Nanobody variants against a NifU domain protein

The target is the nitrogen-fixing NifU domain protein from Candidatus Parvarchaeota, or possibly one domain of it.

Target sequence: MEDDKFYELVELYRNPEHYGKLSKYNYSENGYSPSCGDKFSVYLDVENGIVKDASFDGKGCVISTVSLSKLCSFLIGKPLKEIEKMELKDVESLLGIEDISISRVKCATVGLDAVKKVYKEVKGS

Starting nanobody, numbered sequentially along the chain: QVQLQESGGGLVQAGGSLRLSCAASGTIDDIILYGWYRQAPGKERELVASILDSGLTLYADSVKGRFTISRDNAKNTVYLQMNSLKPEDTAVYYCAVDAGPEPGFRDGYDYWGQGTQVTVSS

The predicted pose of the binder on its target:
């Protein structure tokens, strides 16, 4: 990993976008990664299938925190259904990291998994 | 309050190896970032290596390929394996940590150790 990416991840961890509970949301879910001890909540304002706003709060490692921040930025303005086919590779693309170790995969996907739970709830209602 | 204790320094001949340890104690939350710094006489303190809680690492160009940083989260300990040591590596080595659960709003490292002397003779 290039040195610039390391510093970028530290800065994003220390000052993540979309951190904090939304004032208006209609869906939320928890994410948990036992390998890192991560505990996050994701908040979505979904109107007519479109993500109008997204945020998260909680505690966890650098990879999980930055991936949640980037995922929230990615989802805003898009149909929630786009989450259905997203996988680890898509999260790696958001992070700009190609070779997340097997031990860190769950940290990287904690937010993705939580939003997929929201989509199942929205879809099954 | 976090207290840091470095160990493993000493005198070694050029080409030799040392392993530094830094144990964190006190009121410990999850430590996000460990760093190893060094300061030679008459020089500014410089970064040697850093490791994130995720395992991602950073090295100064002068030590790449020779030094390896690692951490043991269960022991709240960070290590610096120093191989192929050169007289230019002679310095006091400091451990530093960025501790705390909240993202954002902090400058650099929160806590620093007292340092351990590494002396590499030719």
């Amino acid at each position: 990993m290039e040195d610039d990416k390391f510093y970028e991840l530290v800065e994003l961890y220390r000052n993540p976008e979309h951190y904090g509970k939304l004032s208006k949301y209609n869906y939320s879910e928890n994410g948990y990664s036992p390998s890192c001890g991560d505990k996050f909540s994701v908040y979505l304002d979904v109107e007519n299938g479109i993500v109008k706003d997204a945020s998260f709060d909680g505690k966890g490692c650098v990879i999980s925190t930055v991936s949640l921040s980037k995922l929230c930025s990615f989802l805003i303005g898009k149909p929630l259904k786009e989450i259905e086919k997203m996988e680890l590779k898509d999260v790696e693309s958001l992070l700009g990291i190609e070779d997340i170790s097997i031990s860190r995969v769950k940290c990287a996907t904690v937010g993705l998994d939580a939003v997929k739970k929201v989509y199942k709830e929205v879809k099954g209602s | 309050q976090v207290q840091l204790q470095e160990s493993g320094g000493g005198l070694v001949q050029a080409g030799g190896s040392l392993r530094l340890s830094c144990a964190a104690s006190g009121t410990i939350d999850d430590i996000i970032l460990y760093g190893w710094y060094r300061q030679a006489p008459g020089k500014e303190r410089e970064l040697v290596a850093s490791i994130l809680d995720s395992g991602l690492t950073l090295y100064a160009d002068s030590v790449k390929g020779r030094f390896t940083i690692s951490r043991d989260n269960a022991k709240n300990t960070v290590y610096l394996q120093m191989n192929s040591l050169k007289p230019e590596d002679t310095a006091v080595y400091y451990c530093a940590v960025d501790a705390g659960p909240e993202p954002g709003f902090r400058d650099g490292y929160d806590y620093w150790g007292q340092g351990t002397q590494v002396t590499v003779s030719s």

All structures and binding effects here come from computation, not measurement.

Variant 1. For I32R, the model expects binding to fall relative to the starting design, which serves as the template. Binder I32, in CDR1, rests against target Y13. With arginine there, the complex cannot be placed reliably, so the new contacts are unknown. A long, charged side chain may be a poor substitute for a compact hydrophobic one beside this ring.

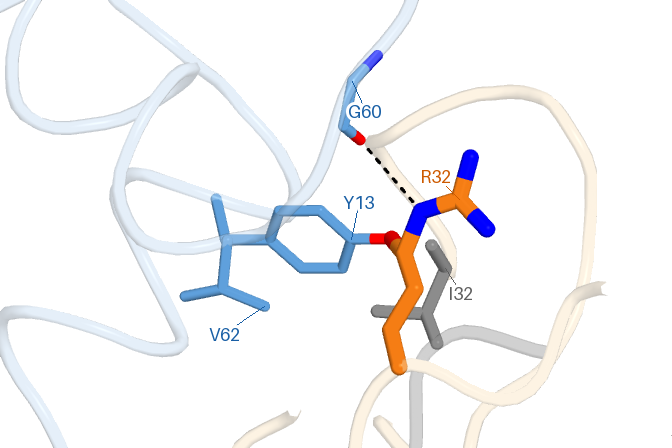
I32R near target Y13, G60 and V62, with the old side chain in gray, the new one in orange and target residues in blue. Throughout, dashed lines are the polar contacts of just the one model drawn; some don't hold up in repeat predictions, and the text doesn't count them.

Variant 2. According to the prediction, the L58A variant binds about as well as the template, which stays unchanged. In CDR2, leucine lies across target D3, F6 and Y7, while alanine reaches only F6. Binder L56 also loses target M1, but binder I32 picks up target V62, which may offset the losses.

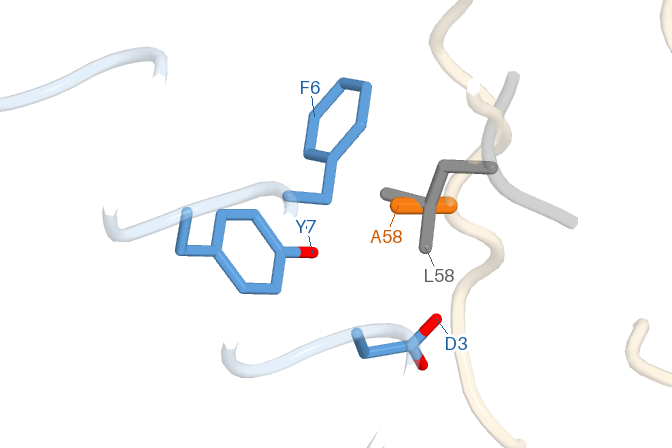
L58A with target D3, F6 and Y7.

Variant 3. With F105Q, predicted target affinity is similar to the template's, and the swap is not kept. This CDR3 phenylalanine only grazes target R14, and glutamine makes equally faint contact with R14 and N15. The aromatic ring seems to contribute little in this template.

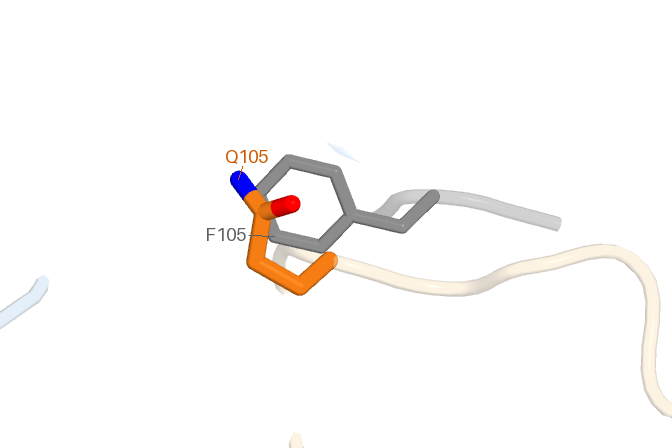
F105Q, with no target residue near enough to draw.

Variant 4. Carrying R106K, the binder forms a predicted interaction that roughly matches the template's, so the template stands. The CDR3 arginine brushes target R14, and lysine brushes target N15 instead. The swap preserves the positive charge and neither side chain engages closely, which probably explains the small effect.

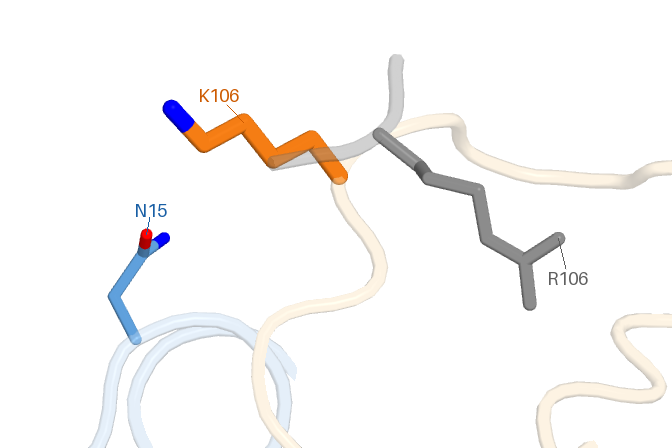
R106K beside target N15.

Variant 5. For L58R, the model expects binding to drop, and the swap is discarded. The leucine's contacts with target D3, F6 and Y7 give way to an uncertain binding arrangement. Arginine could in principle pair with D3, but its length and charge may sit badly against the neighbouring aromatic rings.

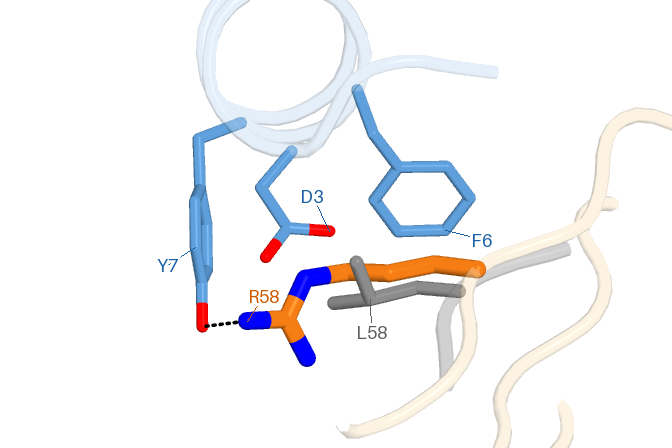
L58R with target D3, F6 and Y7.

Variant 6. According to the prediction, S50Y binds worse than the template, and it is set aside. The small CDR2 serine sits against target F6, and the tyrosine variant yields no dependable placement. Binder L33, L52 and L58 also surround F6, so there may be no room for another ring.

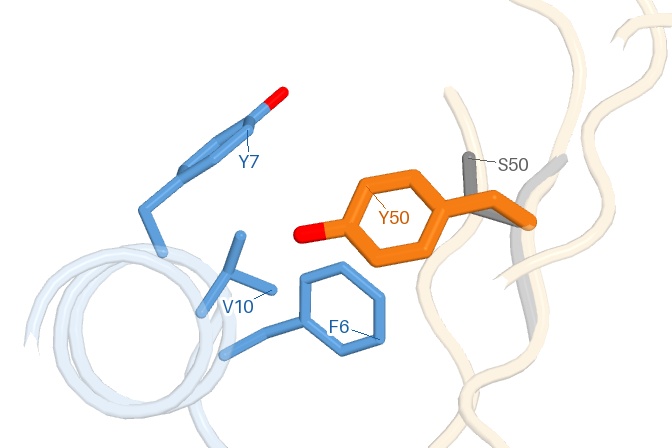
S50Y laid onto the earlier design's pose, with target F6, Y7 and V10.

Variant 7. With D30L, predicted affinity is higher, and this variant becomes the template. The CDR1 aspartate forms a salt bridge with target K59, whereas leucine settles against G60 and C61 in the same target loop. Binder D29 takes over the bridge to K59, and binder L52 loses contact with target V62. The likely benefit is that leucine covers an uncharged stretch of loop while a neighbour preserves the charge pairing.

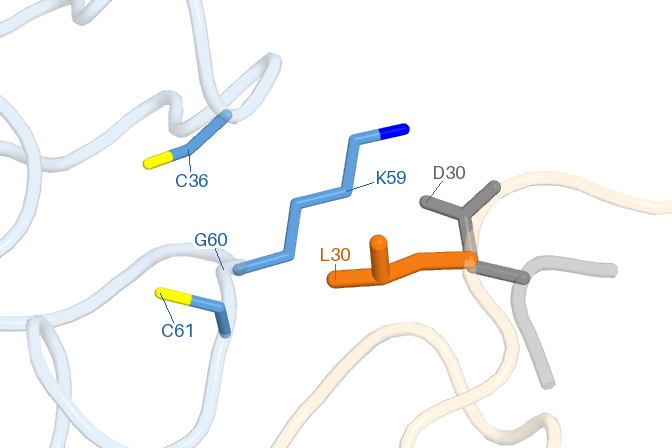
D30L with target C36, K59, G60 and C61.

Variant 8. Carrying L33S, the binder forms a predicted interaction far weaker than that of the D30L template, which is retained. L33, in CDR1, presses against target F6, and with serine the model cannot settle on a trustworthy complex. A small polar group probably leaves this hydrophobic patch poorly covered.

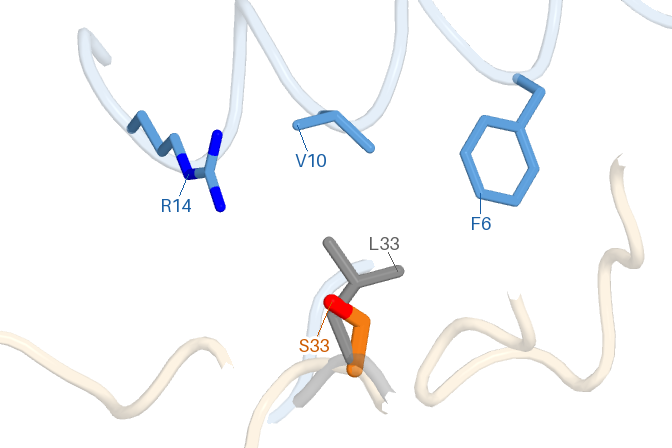
L33S laid onto the earlier design's pose, with target F6, V10 and R14.

Variant 9. For L58K, the model expects weaker binding, and the template keeps its leucine. Lysine retains target F6 and forms a salt bridge with target E2, but gives up D3 and Y7. The rest of the interface shifts too. Binder P103 gains target K59 and binder G104 makes a backbone hydrogen bond with target Y13, while binder D29, L30 and L52 lose target K59, G60 and V10, respectively. Together with L58R, this suggests that a long cationic side chain fits poorly here, even when it finds an acidic partner.

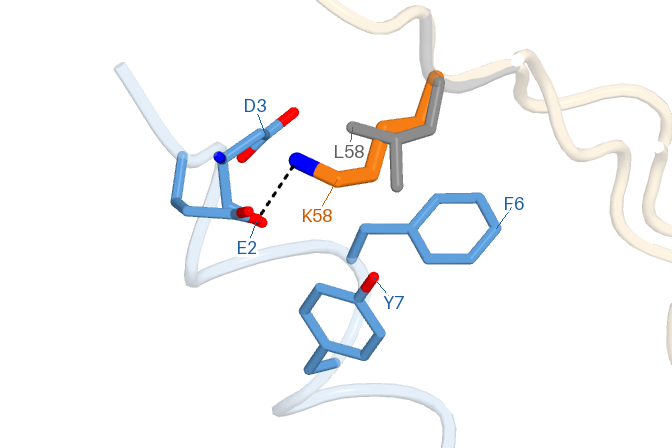
L58K with target E2, D3, F6 and Y7, the old binder laid onto the new pose.

Variant 10. According to the prediction, S54N binds better than the template, making D30L/S54N the new template. In CDR2, serine touches target I63, and asparagine touches both I63 and V62. No new hydrogen bond appears, so the gain plausibly comes from a slightly larger side chain fitting more fully against this helix.

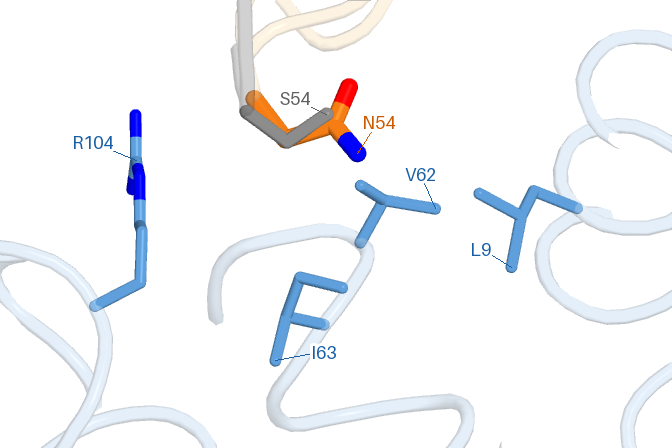
S54N with target L9, V62, I63 and R104.

Variant 11. With L52I, predicted affinity is lower, and the swap is dropped. This CDR2 leucine contacts target F6, L9 and V10, while isoleucine keeps F6 and L9 but misses V10. The two side chains are alike in size and hydrophobicity, so shape is the probable cause: isoleucine branches closer to the backbone and fills the space differently.

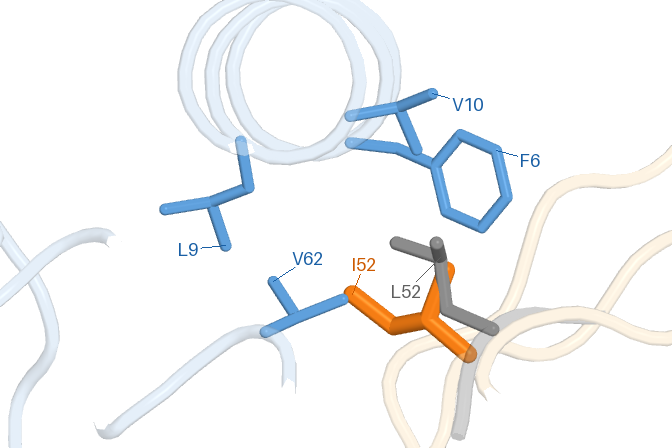
L52I with target F6, L9, V10 and V62.

Variant 12. Carrying D98W, the binder forms a stronger predicted interaction, and the template becomes D30L/S54N/D98W. The CDR3 aspartate forms a salt bridge with target R14. Tryptophan gives that up and spreads over V10, Y13 and R14 along the target helix. Binder P101 gains contact with target K59 and a hydrogen bond from its backbone to target Y13. In CDR1, L30 shifts from target G60 to C61, I32 loses C61, and D29 loses its bridge to K59. Broad ring contact, perhaps helped by the added P101 contacts, appears to outweigh the lost charge pairs.

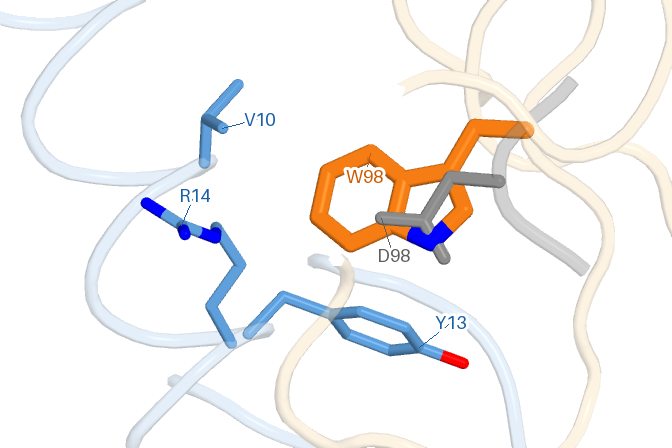
D98W with target V10, Y13 and R14.

Variant 13. For G108S, the model expects binding to fall, so glycine stays. Neither residue holds a steady target contact at this CDR3 position, so direct contacts do not explain the result. Elsewhere, binder W98 loses target V10, I32 loses target V62 and P101 loses its hydrogen bond to target Y13, while binder L30 and D53 gain target G60 and C61, respectively. Glycine may permit a loop conformation that serine disfavors.

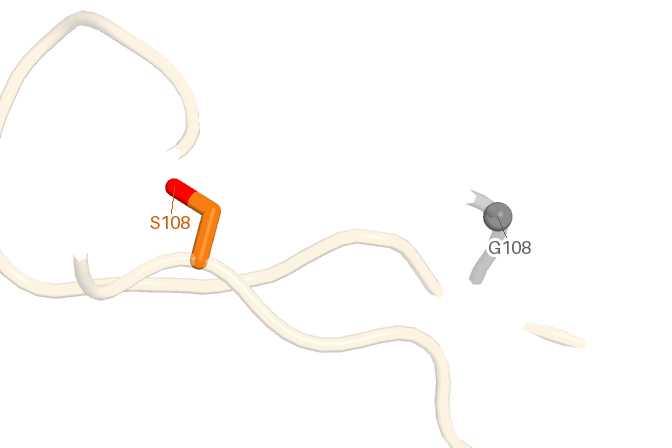
G108S, the old binder laid onto the new pose, with no target residue near enough to draw.

Variant 14. According to the prediction, E102R binds far worse than the template, and it is not carried forward. The CDR3 glutamate lies against target K59, whereas arginine only skims target Y13, Y19 and G58. Binder W98 loses target V10, I32 loses target V62, and L30 moves from target C61 to G60. Binder D29 regains its bridge to K59, and D53 gains C61. Although the glutamate shows no salt bridge, reversing its charge beside a lysine plausibly causes repulsion and unsettles the loop.

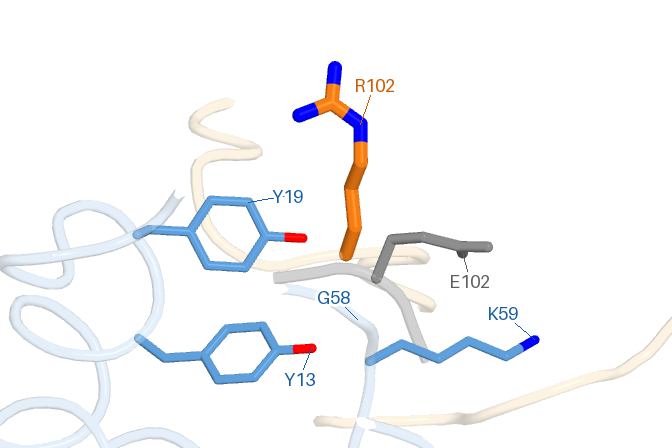
E102R with target Y13, Y19, G58 and K59.

Variant 15. With L58A, now made on the D30L/S54N/D98W template, predicted affinity is lower, and leucine stays. Alanine keeps target F6 and Y7 but loses D3. Binder I32 loses target V62 and E102 loses target K59, while L30 and D53 gain target G60 and C61, respectively. The same swap is about neutral in variant 2, where I32 gains V62. The cost of shortening this side chain therefore seems to depend on how the rest of the interface adjusts.

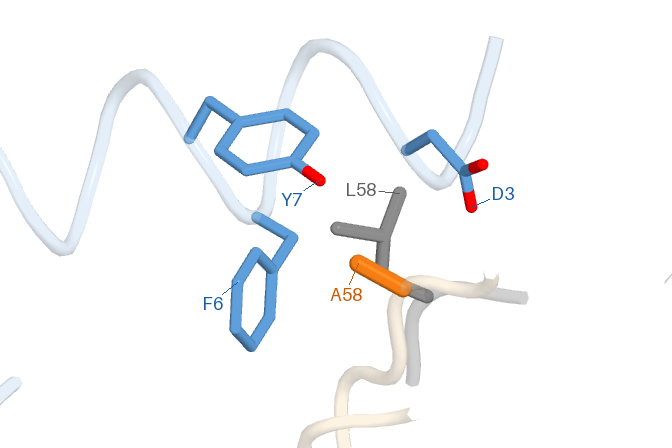
L58A with target D3, F6 and Y7.

The best design overall is D30L/S54N/D98W. It is predicted to bind far better than the starting nanobody, with moderate confidence in its modelled interface.

Final sequence: QVQLQESGGGLVQAGGSLRLSCAASGTIDLIILYGWYRQAPGKERELVASILDNGLTLYADSVKGRFTISRDNAKNTVYLQMNSLKPEDTAVYYCAVWAGPEPGFRDGYDYWGQGTQVTVSS

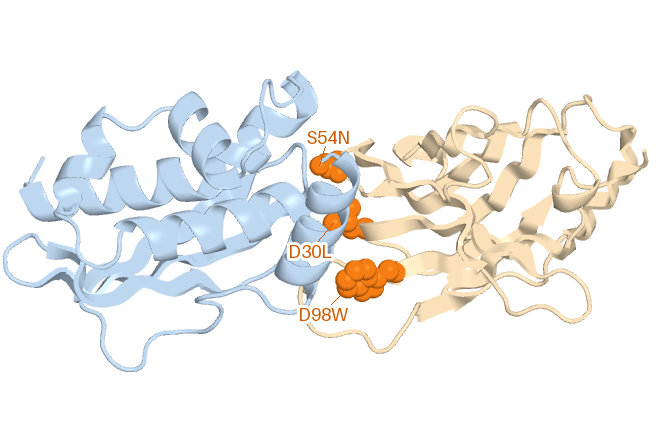
The whole final complex, with the target in pale blue, the binder in pale orange and the side chains that differ from the start as orange spheres.

The predictions favor a binder that covers the target's helical face at F6, L9, V10 and Y13 with well-fitted hydrophobic side chains. That means leucine at binder positions 33, 52 and 58, isoleucine at 32, a small residue at 50 and tryptophan at 98, reaching on to target R14. Along target C61, V62 and I63, they favor leucine at binder position 30 and asparagine at 54. In CDR3, they favor keeping glutamate at 102 beside target K59, and glycine at 108. Binder D53, P101, P103 and G104 also contribute modelled contacts but are untested, while 105 and 106 tolerate the swaps tried on the starting design.

The changes to avoid, by these predictions, are positive charge at binder positions 32, 58 or 102, a bulky ring at 50, a small polar residue at 33 and isoleucine at 52. Alanine at 58 offers no gain and can cost predicted affinity. A salt bridge alone is a poor guide here: the swaps at 30 and 98 each trade one for hydrophobic contact and improve predicted binding, while lysine at 58 adds one and weakens it.